Designing a minibinder for a Bacillota polyketide cyclase/dehydrase

A phenylalanine sits in a helical patch of leucines, proline, isoleucine and tyrosine, flanked by lysines, on the target, a Bacillota protein of the polyketide cyclase/dehydrase and lipid transport family. All structures and binding effects described here are computed, not measured.

Target sequence: MATSTIQATFPCDIQKVWNMVTSLENISWRSDLCKIQVLTPTKFVEYTKEGYSTTFTITRTEPCQCWEFDMENNSIKGHWAGVFSYQNGKTTIIFTETVDAKKVLLKPFLKIYLKKQQLAYISDLKKALQN

Starting binder: DEEEELSEEVAAALRAGFAEIVRMIANGGEKETVKEAVRIMEKQVSYFAKEGVLSPSTAKHFRSLFKKLRKAADNKSNRRAVLELRAEFGNQ

Predicted starting complex, target first:
Amino acid sequence: MATSTIQATFPCDIQKVWNMVTSLENISWRSDLCKIQVLTPTKFVEYTKEGYSTTFTITRTEPCQCWEFDMENNSIKGHWAGVFSYQNGKTTIIFTETVDAKKVLLKPFLKIYLKKQQLAYISDLKKALQN
Amino acid sequence: DEEEELSEEVAAALRAGFAEIVRMIANGGEKETVKEAVRIMEKQVSYFAKEGVLSPSTAKHFRSLFKKLRKAADNKSNRRAVLELRAEFGNQ
């Protein structure tokens, strides 16, 4: 099991950041995705450019405060939590992701995958929020 | 910096996978189980090479290592092949 947390602050209103992060329709800002397929109001599938598909189940939605989901594919299962706050004209997000590998050989790579994914995600989000 | 650190972390993870597969072979692991383990590791080498985390020369090195493990899985007399592979990388 591996856990990784990343924090980022944006000079943006909290509603703008929340809408960008939680939109399942406007995903062009994500450099790693081909598409999202919505299955139910709480379940969606992300398809990556590398050919992976991952199923996500939303477990908590508190607008502009918290968004959480479980995720699973053939290689891993995990949980993601995003916490949002606003102070002094800036929105801060804290993303915590916990994953476990279904295959023992992949366990040494888990933290590496998480760090790489989180850094790319924040980079993409910063670009998207610059207008 | 972070890119060099990430490359070193990937290399360490690949070496850990190599050592685990060597143990599988040494313990008489089934041929198809060993081959699937090798395939998993080969996918990691290709992924991190495509992402630019592994240099082409480093990726070639690891591909060569895992190819030797695949050949060892095909050999019914696995003990000698495992010892030869360990000798090449036992100081890692």
């Amino acid at each position: 099991m591996a856990t990784s947390t990343i924090q980022a602050t944006f000079p943006c209103d909290i509603q703008k950041v929340w809408n960008m992060v939680t939109s399942l329709e406007n995903i062009s800002w994500r450099s790693d995705l081909c598409k999202i397929q919505v299955l139910t109001p709480t379940k969606f599938v992300e398809y990556t450019k590398e050919g992976y598909s991952t199923t996500f189940t939303i477990t908590r939605t508190e607008p502009c405060q918290c968004w959480e989901f479980d995720m699973e594919n053939n290689s891993i299962k995990g949980h993601w939590a995003g916490v949002f706050s606003y102070q002094n004209g800036k929105t801060t997000i804290i993303f915590t992701e916990t994953v476990d590998a279904k295959k023992v050989l992949l366990k040494p790579f888990l933290k590496i995958y998480l760090k790489k994914q989180q850094l790319a995600y924040i980079s993409d989000l910063k670009k998207a929020l610059q207008n | 910096d972070e890119e060099e650190e990430l490359s070193e972390e990937v290399a360490a993870a690949l070496r850990a996978g190599f050592a685990e597969i060597v143990r599988m072979i040494a313990n008489g692991g089934e041929k198809e189980t060993v081959k699937e383990a090798v395939r998993i590791m080969e996918k990691q080498v290709s992924y991190f090479a495509k992402e630019g985390v592994l240099s082409p020369s480093t990726a070639k090195h690891f591909r060569s290592l895992f190819k030797k493990l695949r050949k060892a899985a095909d050999n019914k007399s696995n003990r000698r092949a495992v010892l030869e592979l360990r000798a090449e990388f036992g100081n890692q």

Substitutions are always in the binder, and residues numbered above 100 belong to the target. The binder's first helix lays Leu6, Glu9 and Val10 against Ile112, and Ala13 and Leu14 against Phe109. Its second helix adds Met41, Gln44 and Phe48 around Phe109. Each design is made from, and compared with, the running best, initially this starting binder.

1. What does changing isoleucine 40 to glutamate do? Result: The design ranks about the same and is not kept. Ile40, on the second helix, touches Lys103, Leu105 and Leu106, while glutamate retains only Leu106, so the lost packing seems dispensable.

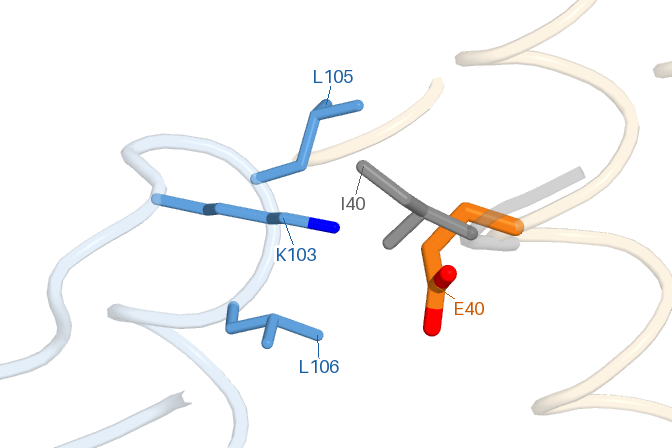
Isoleucine 40 to glutamate near Lys103, Leu105 and Leu106, with the old side chain gray, the new one orange and target residues blue. In every panel, a dashed line is a polar contact in that particular model; only those that persist from model to model count as bonds in the text.

2. What about glutamate 9 to alanine, asparagine 75 to glycine and valine 82 to alanine? Result: Predicted binding is essentially unchanged, and the running best stays. Ala9 still meets Ile112 but cannot form the salt bridge to Lys115, which apparently adds little. Positions 75 and 82 lie off the interface.

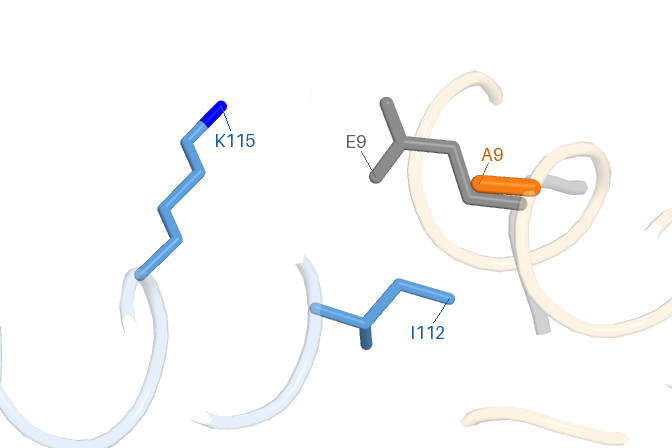
Glutamate 9 to alanine beside Ile112 and Lys115.

3. How do glutamate 9 to aspartate, isoleucine 40 to glutamate and lysine 71 to aspartate fare? Result: They rank level with the running best and are dropped. The shorter Asp9 loses Lys115, while Glu40 this time pairs with Lys103. Position 71 stays clear of the target. Trading these salt bridges brings no evident gain.

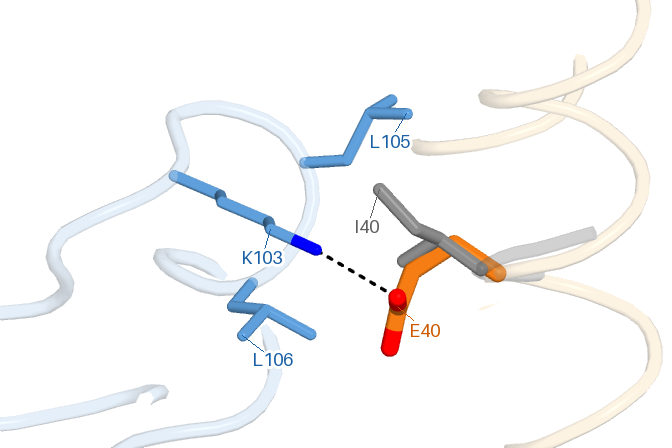
Isoleucine 40 to glutamate with Lys103, Leu105 and Leu106.

4. What follows from alanine 13 to leucine, glutamate 20 to leucine and glutamate 36 to glutamine? Result: The design ranks far worse. Leu13 still meets Pro108 and Phe109, Leu20 still meets Leu105, and position 36 loses only a faint touch on Lys103. These contacts do not explain the drop.

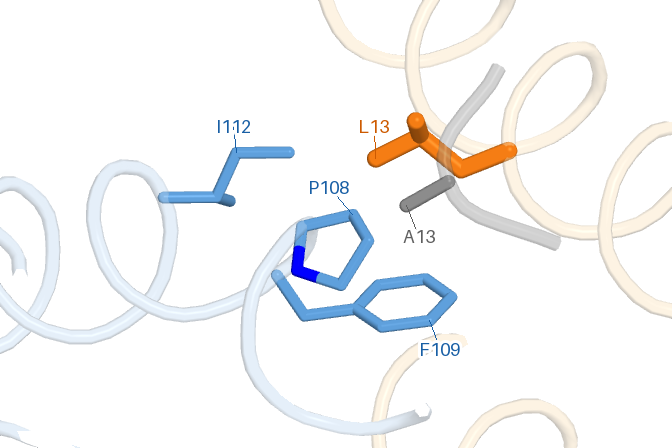
Alanine 13 to leucine beside Pro108, Phe109 and Ile112.

5. What happens with glutamate 9 to phenylalanine, alanine 37 to leucine and phenylalanine 48 to tyrosine? Result: Together they are predicted to weaken binding greatly, and no reliable bound arrangement emerges. Phe48 normally lies against Phe109, Ile112 and Tyr113, and Ala37 grazes Leu105. All three side chains grow, so crowding is plausible, but none can be singled out.

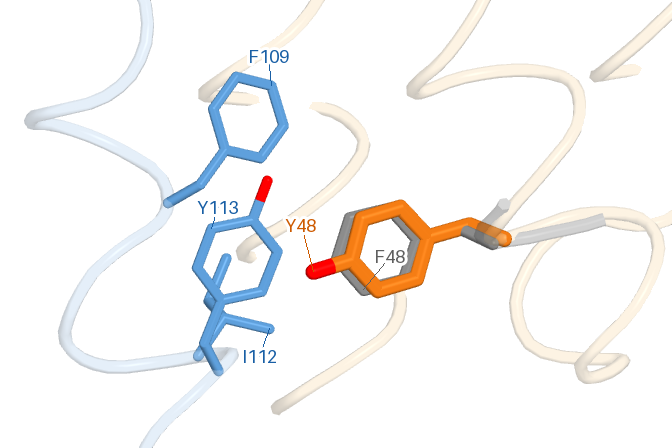
Phenylalanine 48 to tyrosine, laid onto the earlier design's pose, with Phe109, Ile112 and Tyr113.

6. How does methionine 41 to threonine compare? Result: It ranks worse. The long, flexible methionine reaches both Leu105 and Phe109, whereas threonine only brushes Leu105. A short, polar side chain probably leaves this greasy surface poorly covered.

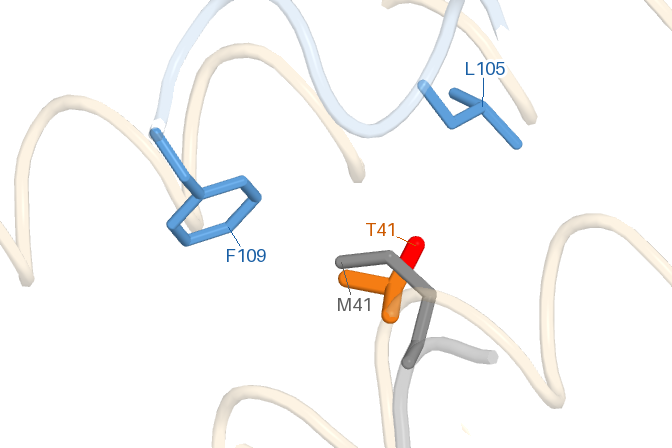
Methionine 41 to threonine near Leu105 and Phe109.

7. What does alanine 13 to leucine do alone? Result: Predicted binding weakens sharply. The binder sits differently, with Leu13 against Ile112 and Lys115 instead of Pro108 and Phe109. Alanine probably allows a close approach that leucine obstructs, which could also account for design 4.

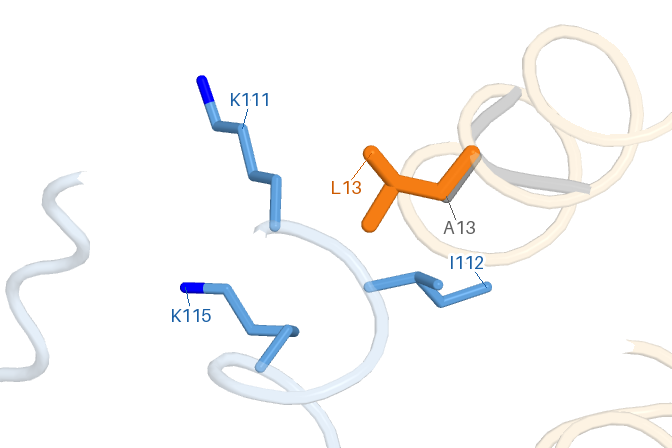
Alanine 13 to leucine, with the old binder laid onto the new pose, near Lys111, Ile112 and Lys115.

8. What comes of glutamate 9 to valine, phenylalanine 48 to lysine and glutamate 51 to aspartate? Result: This combination ranks far worse, and its placement on the target is uncertain. It removes the ring at 48 and alters the glutamates that pair with Lys115 and Lys116. Putting charge on a hydrophobic patch is a likely cause, though not isolated here.

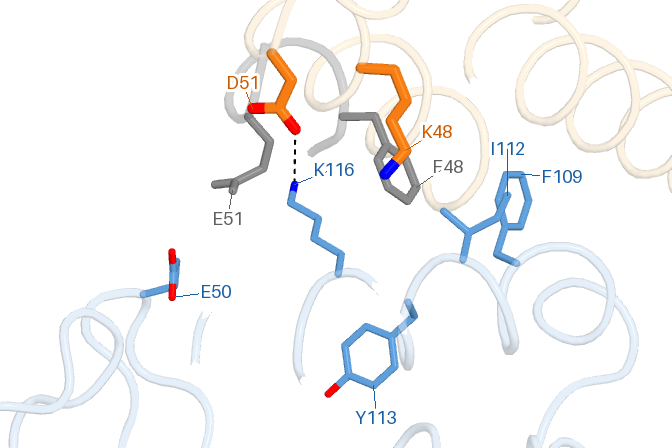
Phenylalanine 48 to lysine and glutamate 51 to aspartate near the target's Phe109, Ile112, Tyr113 and Lys116.

9. And phenylalanine 48 to arginine by itself? Result: The substitution is predicted to weaken binding severely, leaving no dependable docking. Arginine is long and has a flat tip, but its charge presumably suits Phe109, Ile112 and Tyr113 much less than a nonpolar ring does.

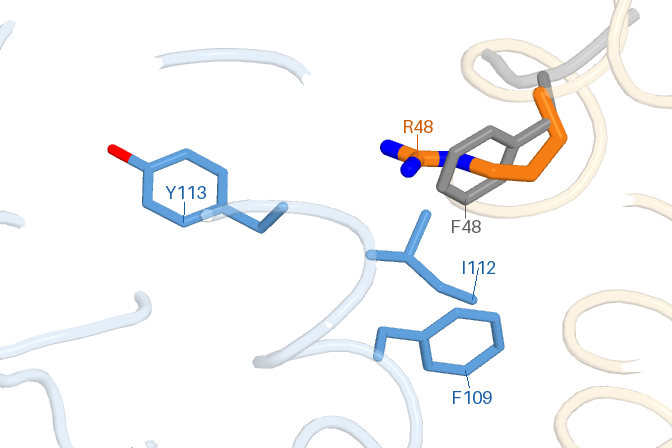
Phenylalanine 48 to arginine with Phe109, Ile112 and Tyr113.

10. What is the effect of glutamine 44 to valine? Result: The design ranks worse. Valine keeps the contact with Phe109 but cannot make glutamine's hydrogen bond to Tyr113. Ile40 also loses Leu105, and Phe48 loses Tyr113, suggesting that a long polar side chain here helps seat the second helix.

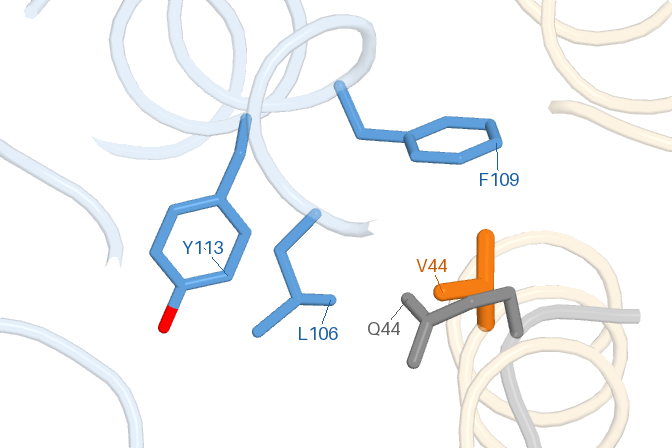
Glutamine 44 to valine near Leu106, Phe109 and Tyr113.

11. How does phenylalanine 48 to threonine turn out? Result: It ranks far worse, with no trustworthy model of the complex. Threonine is uncharged, so charge cannot be the whole problem at this position. It is probably too small and polar to span Phe109, Ile112 and Tyr113.

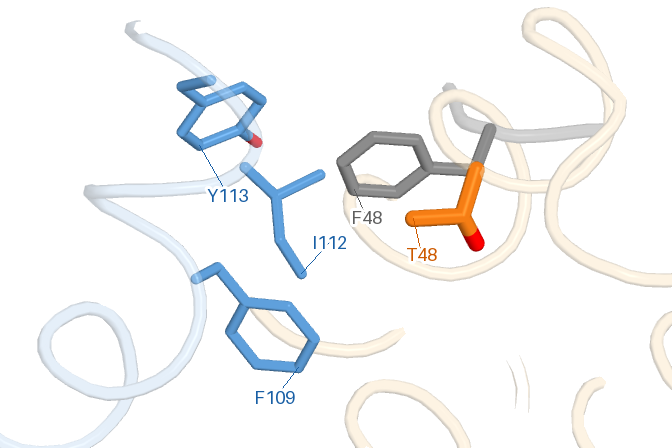
Phenylalanine 48 to threonine beside Phe109, Ile112 and Tyr113.

12. What do leucine 14 to phenylalanine, glutamine 44 to arginine and lysine 67 to arginine do? Result: They are predicted to strengthen binding, and this design becomes the running best. Phe14 offers Phe109 an aromatic partner. Arg44 stays against Phe109 and hydrogen bonds to the backbone of Leu105 in place of Tyr113. Met24 gains Leu105, Ile40 leaves the interface, and position 67 remains outside it. The ring or the new bond may help, but the credit cannot be divided.

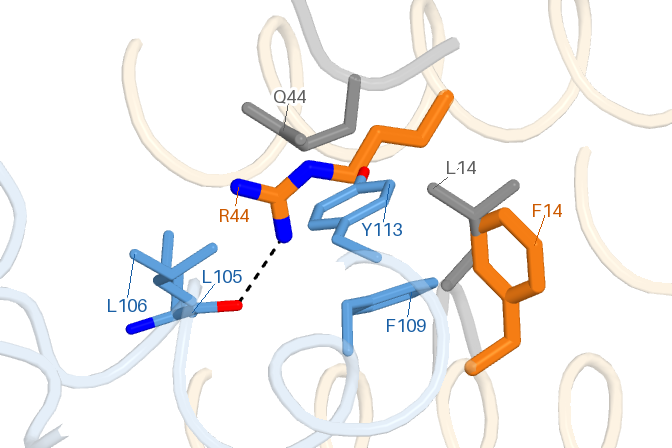
Glutamine 44 to arginine and leucine 14 to phenylalanine with Leu105, Leu106, Phe109 and Tyr113.

13. What does valine 10 to threonine change? Result: The design ranks worse than the new running best. Valine rests on Ile112, while threonine only skims it and Phe109. The two are similar in shape, so replacing a methyl with a hydroxyl probably costs hydrophobic contact.

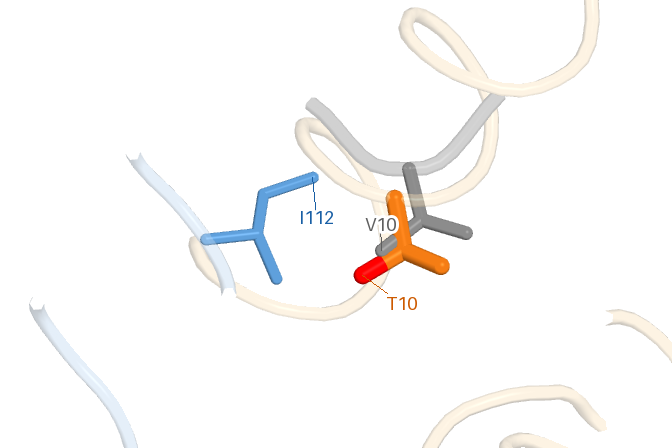
Valine 10 to threonine beside Ile112.

14. What about alanine 13 to lysine? Result: Predicted binding becomes far weaker, and the binder finds no convincing position. Like leucine, lysine probably needs more room than Pro108 and Phe109 leave, and it adds a charge.

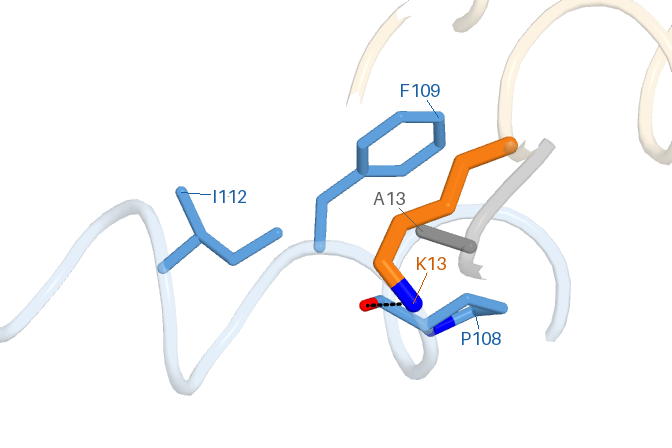
Alanine 13 to lysine near Pro108, Phe109 and Ile112.

15. How do phenylalanine 14 to leucine, glutamate 20 to tyrosine and arginine 44 to phenylalanine compare? Result: They rank far worse, and the complex cannot be modelled with confidence. Phe44 cannot donate arginine's hydrogen bond, position 14 loses its ring, and a bulky tyrosine replaces the glutamate beside Val104 and Leu105. Any of these could contribute.

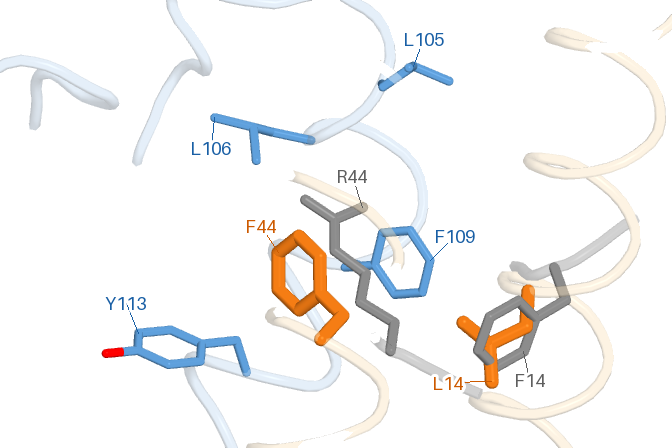
Arginine 44 to phenylalanine and phenylalanine 14 to leucine with Leu105, Leu106, Phe109 and Tyr113.

16. What happens with alanine 26 to leucine, methionine 41 to glutamine and arginine 44 to glutamine? Result: The set is predicted to weaken binding greatly. Gln44 regains Tyr113 but gives up the Leu105 backbone, and the polar Gln41 meets Leu105 instead of Phe109. Position 26 makes no lasting contact. Glu20 loses Val104 and Met24 loses Leu105. New contacts from Ile21 and Ala37 to Leu105, and a Glu36 salt bridge to Lys103, evidently do not compensate.

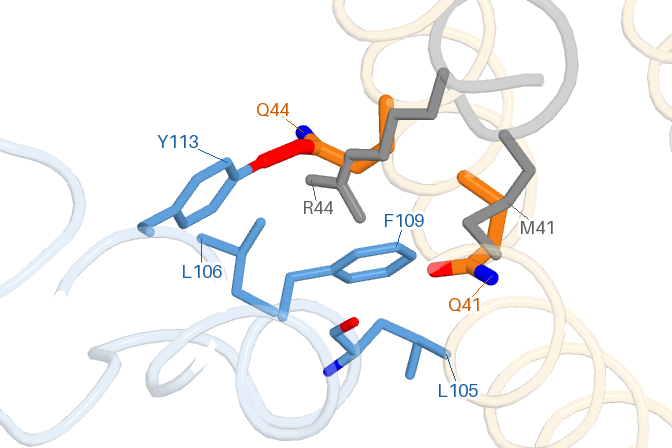
Arginine 44 to glutamine and methionine 41 to glutamine near Leu105, Leu106, Phe109 and Tyr113.

17. What follows from glutamate 9 to glycine, phenylalanine 18 to alanine and arginine 44 to valine? Result: The design ranks far worse. Val44 touches Phe109 without a hydrogen bond, and Gly9 loses Lys115 and most of its hold on Ile112. Phe18 is off the interface but may support the fold. Ala16, Glu20 and Met24 shed contacts as Glu36, Ile40 and Met41 gain some, so the cause may be shared.

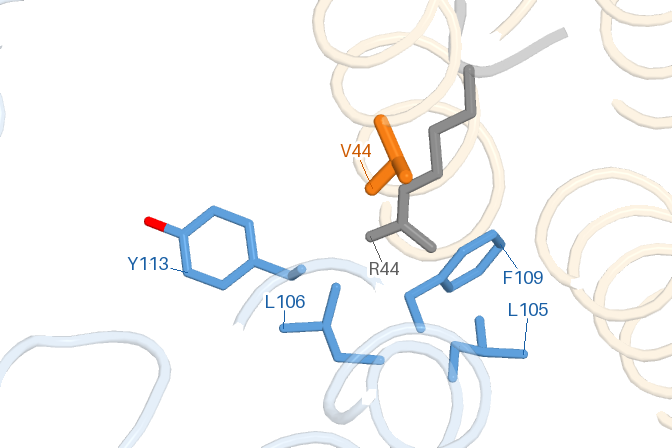
Arginine 44 to valine with Leu105, Leu106, Phe109 and Tyr113.

18. What does glycine 17 to asparagine do? Result: It ranks better and becomes the running best. Glycine, on the first helix, hardly reaches Leu105 and Pro108. Asparagine lies against both and hydrogen bonds to the Leu105 backbone, while Met41 shifts from Phe109 to Leu105. Filling a gap while satisfying a backbone polar group probably explains the gain.

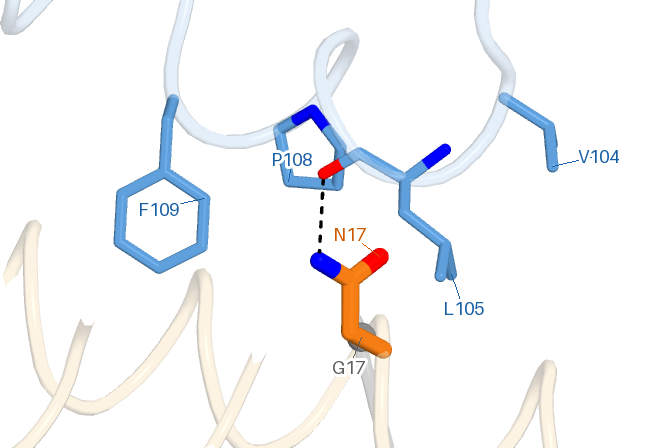
Glycine 17 to asparagine with Val104, Leu105, Pro108 and Phe109.

Design 18 is the overall best, ranking far better than the start, with a confidently predicted interface. It carries leucine 14 to phenylalanine, glycine 17 to asparagine, glutamine 44 to arginine and lysine 67 to arginine.

Final binder: DEEEELSEEVAAAFRANFAEIVRMIANGGEKETVKEAVRIMEKRVSYFAKEGVLSPSTAKHFRSLFRKLRKAADNKSNRRAVLELRAEFGNQ

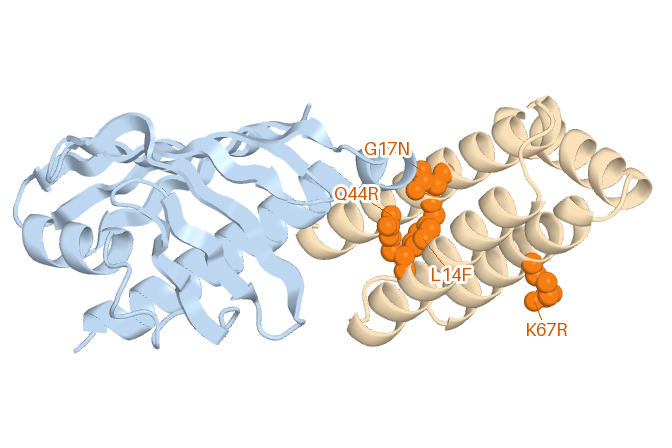
The final complex, with the target pale blue, the binder pale orange and side chains that differ from the start as orange spheres.

The predictions favor close hydrophobic cover of the target's Phe109 and its neighbors: phenylalanine at binder position 48, a small alanine at 13, valine at 10 and methionine at 41. They also favor hydrogen bond donors that reach the Leu105 backbone, namely Asn17 and Arg44, the latter also bonding to Tyr113 in the final model. Arg44 and Phe14 both contact Phe109, though their benefit appears only as part of a group of substitutions.

Positions 9 and 40 look tolerant in the starting design, and salt bridges to Lys103 and Lys115 seem to offer little. Glu51 still pairs with Lys116, but is never tested alone. The predictions argue against bulk at 13, charged or small side chains at 48, short polar ones at 10 and 41, and nonpolar replacements at 44.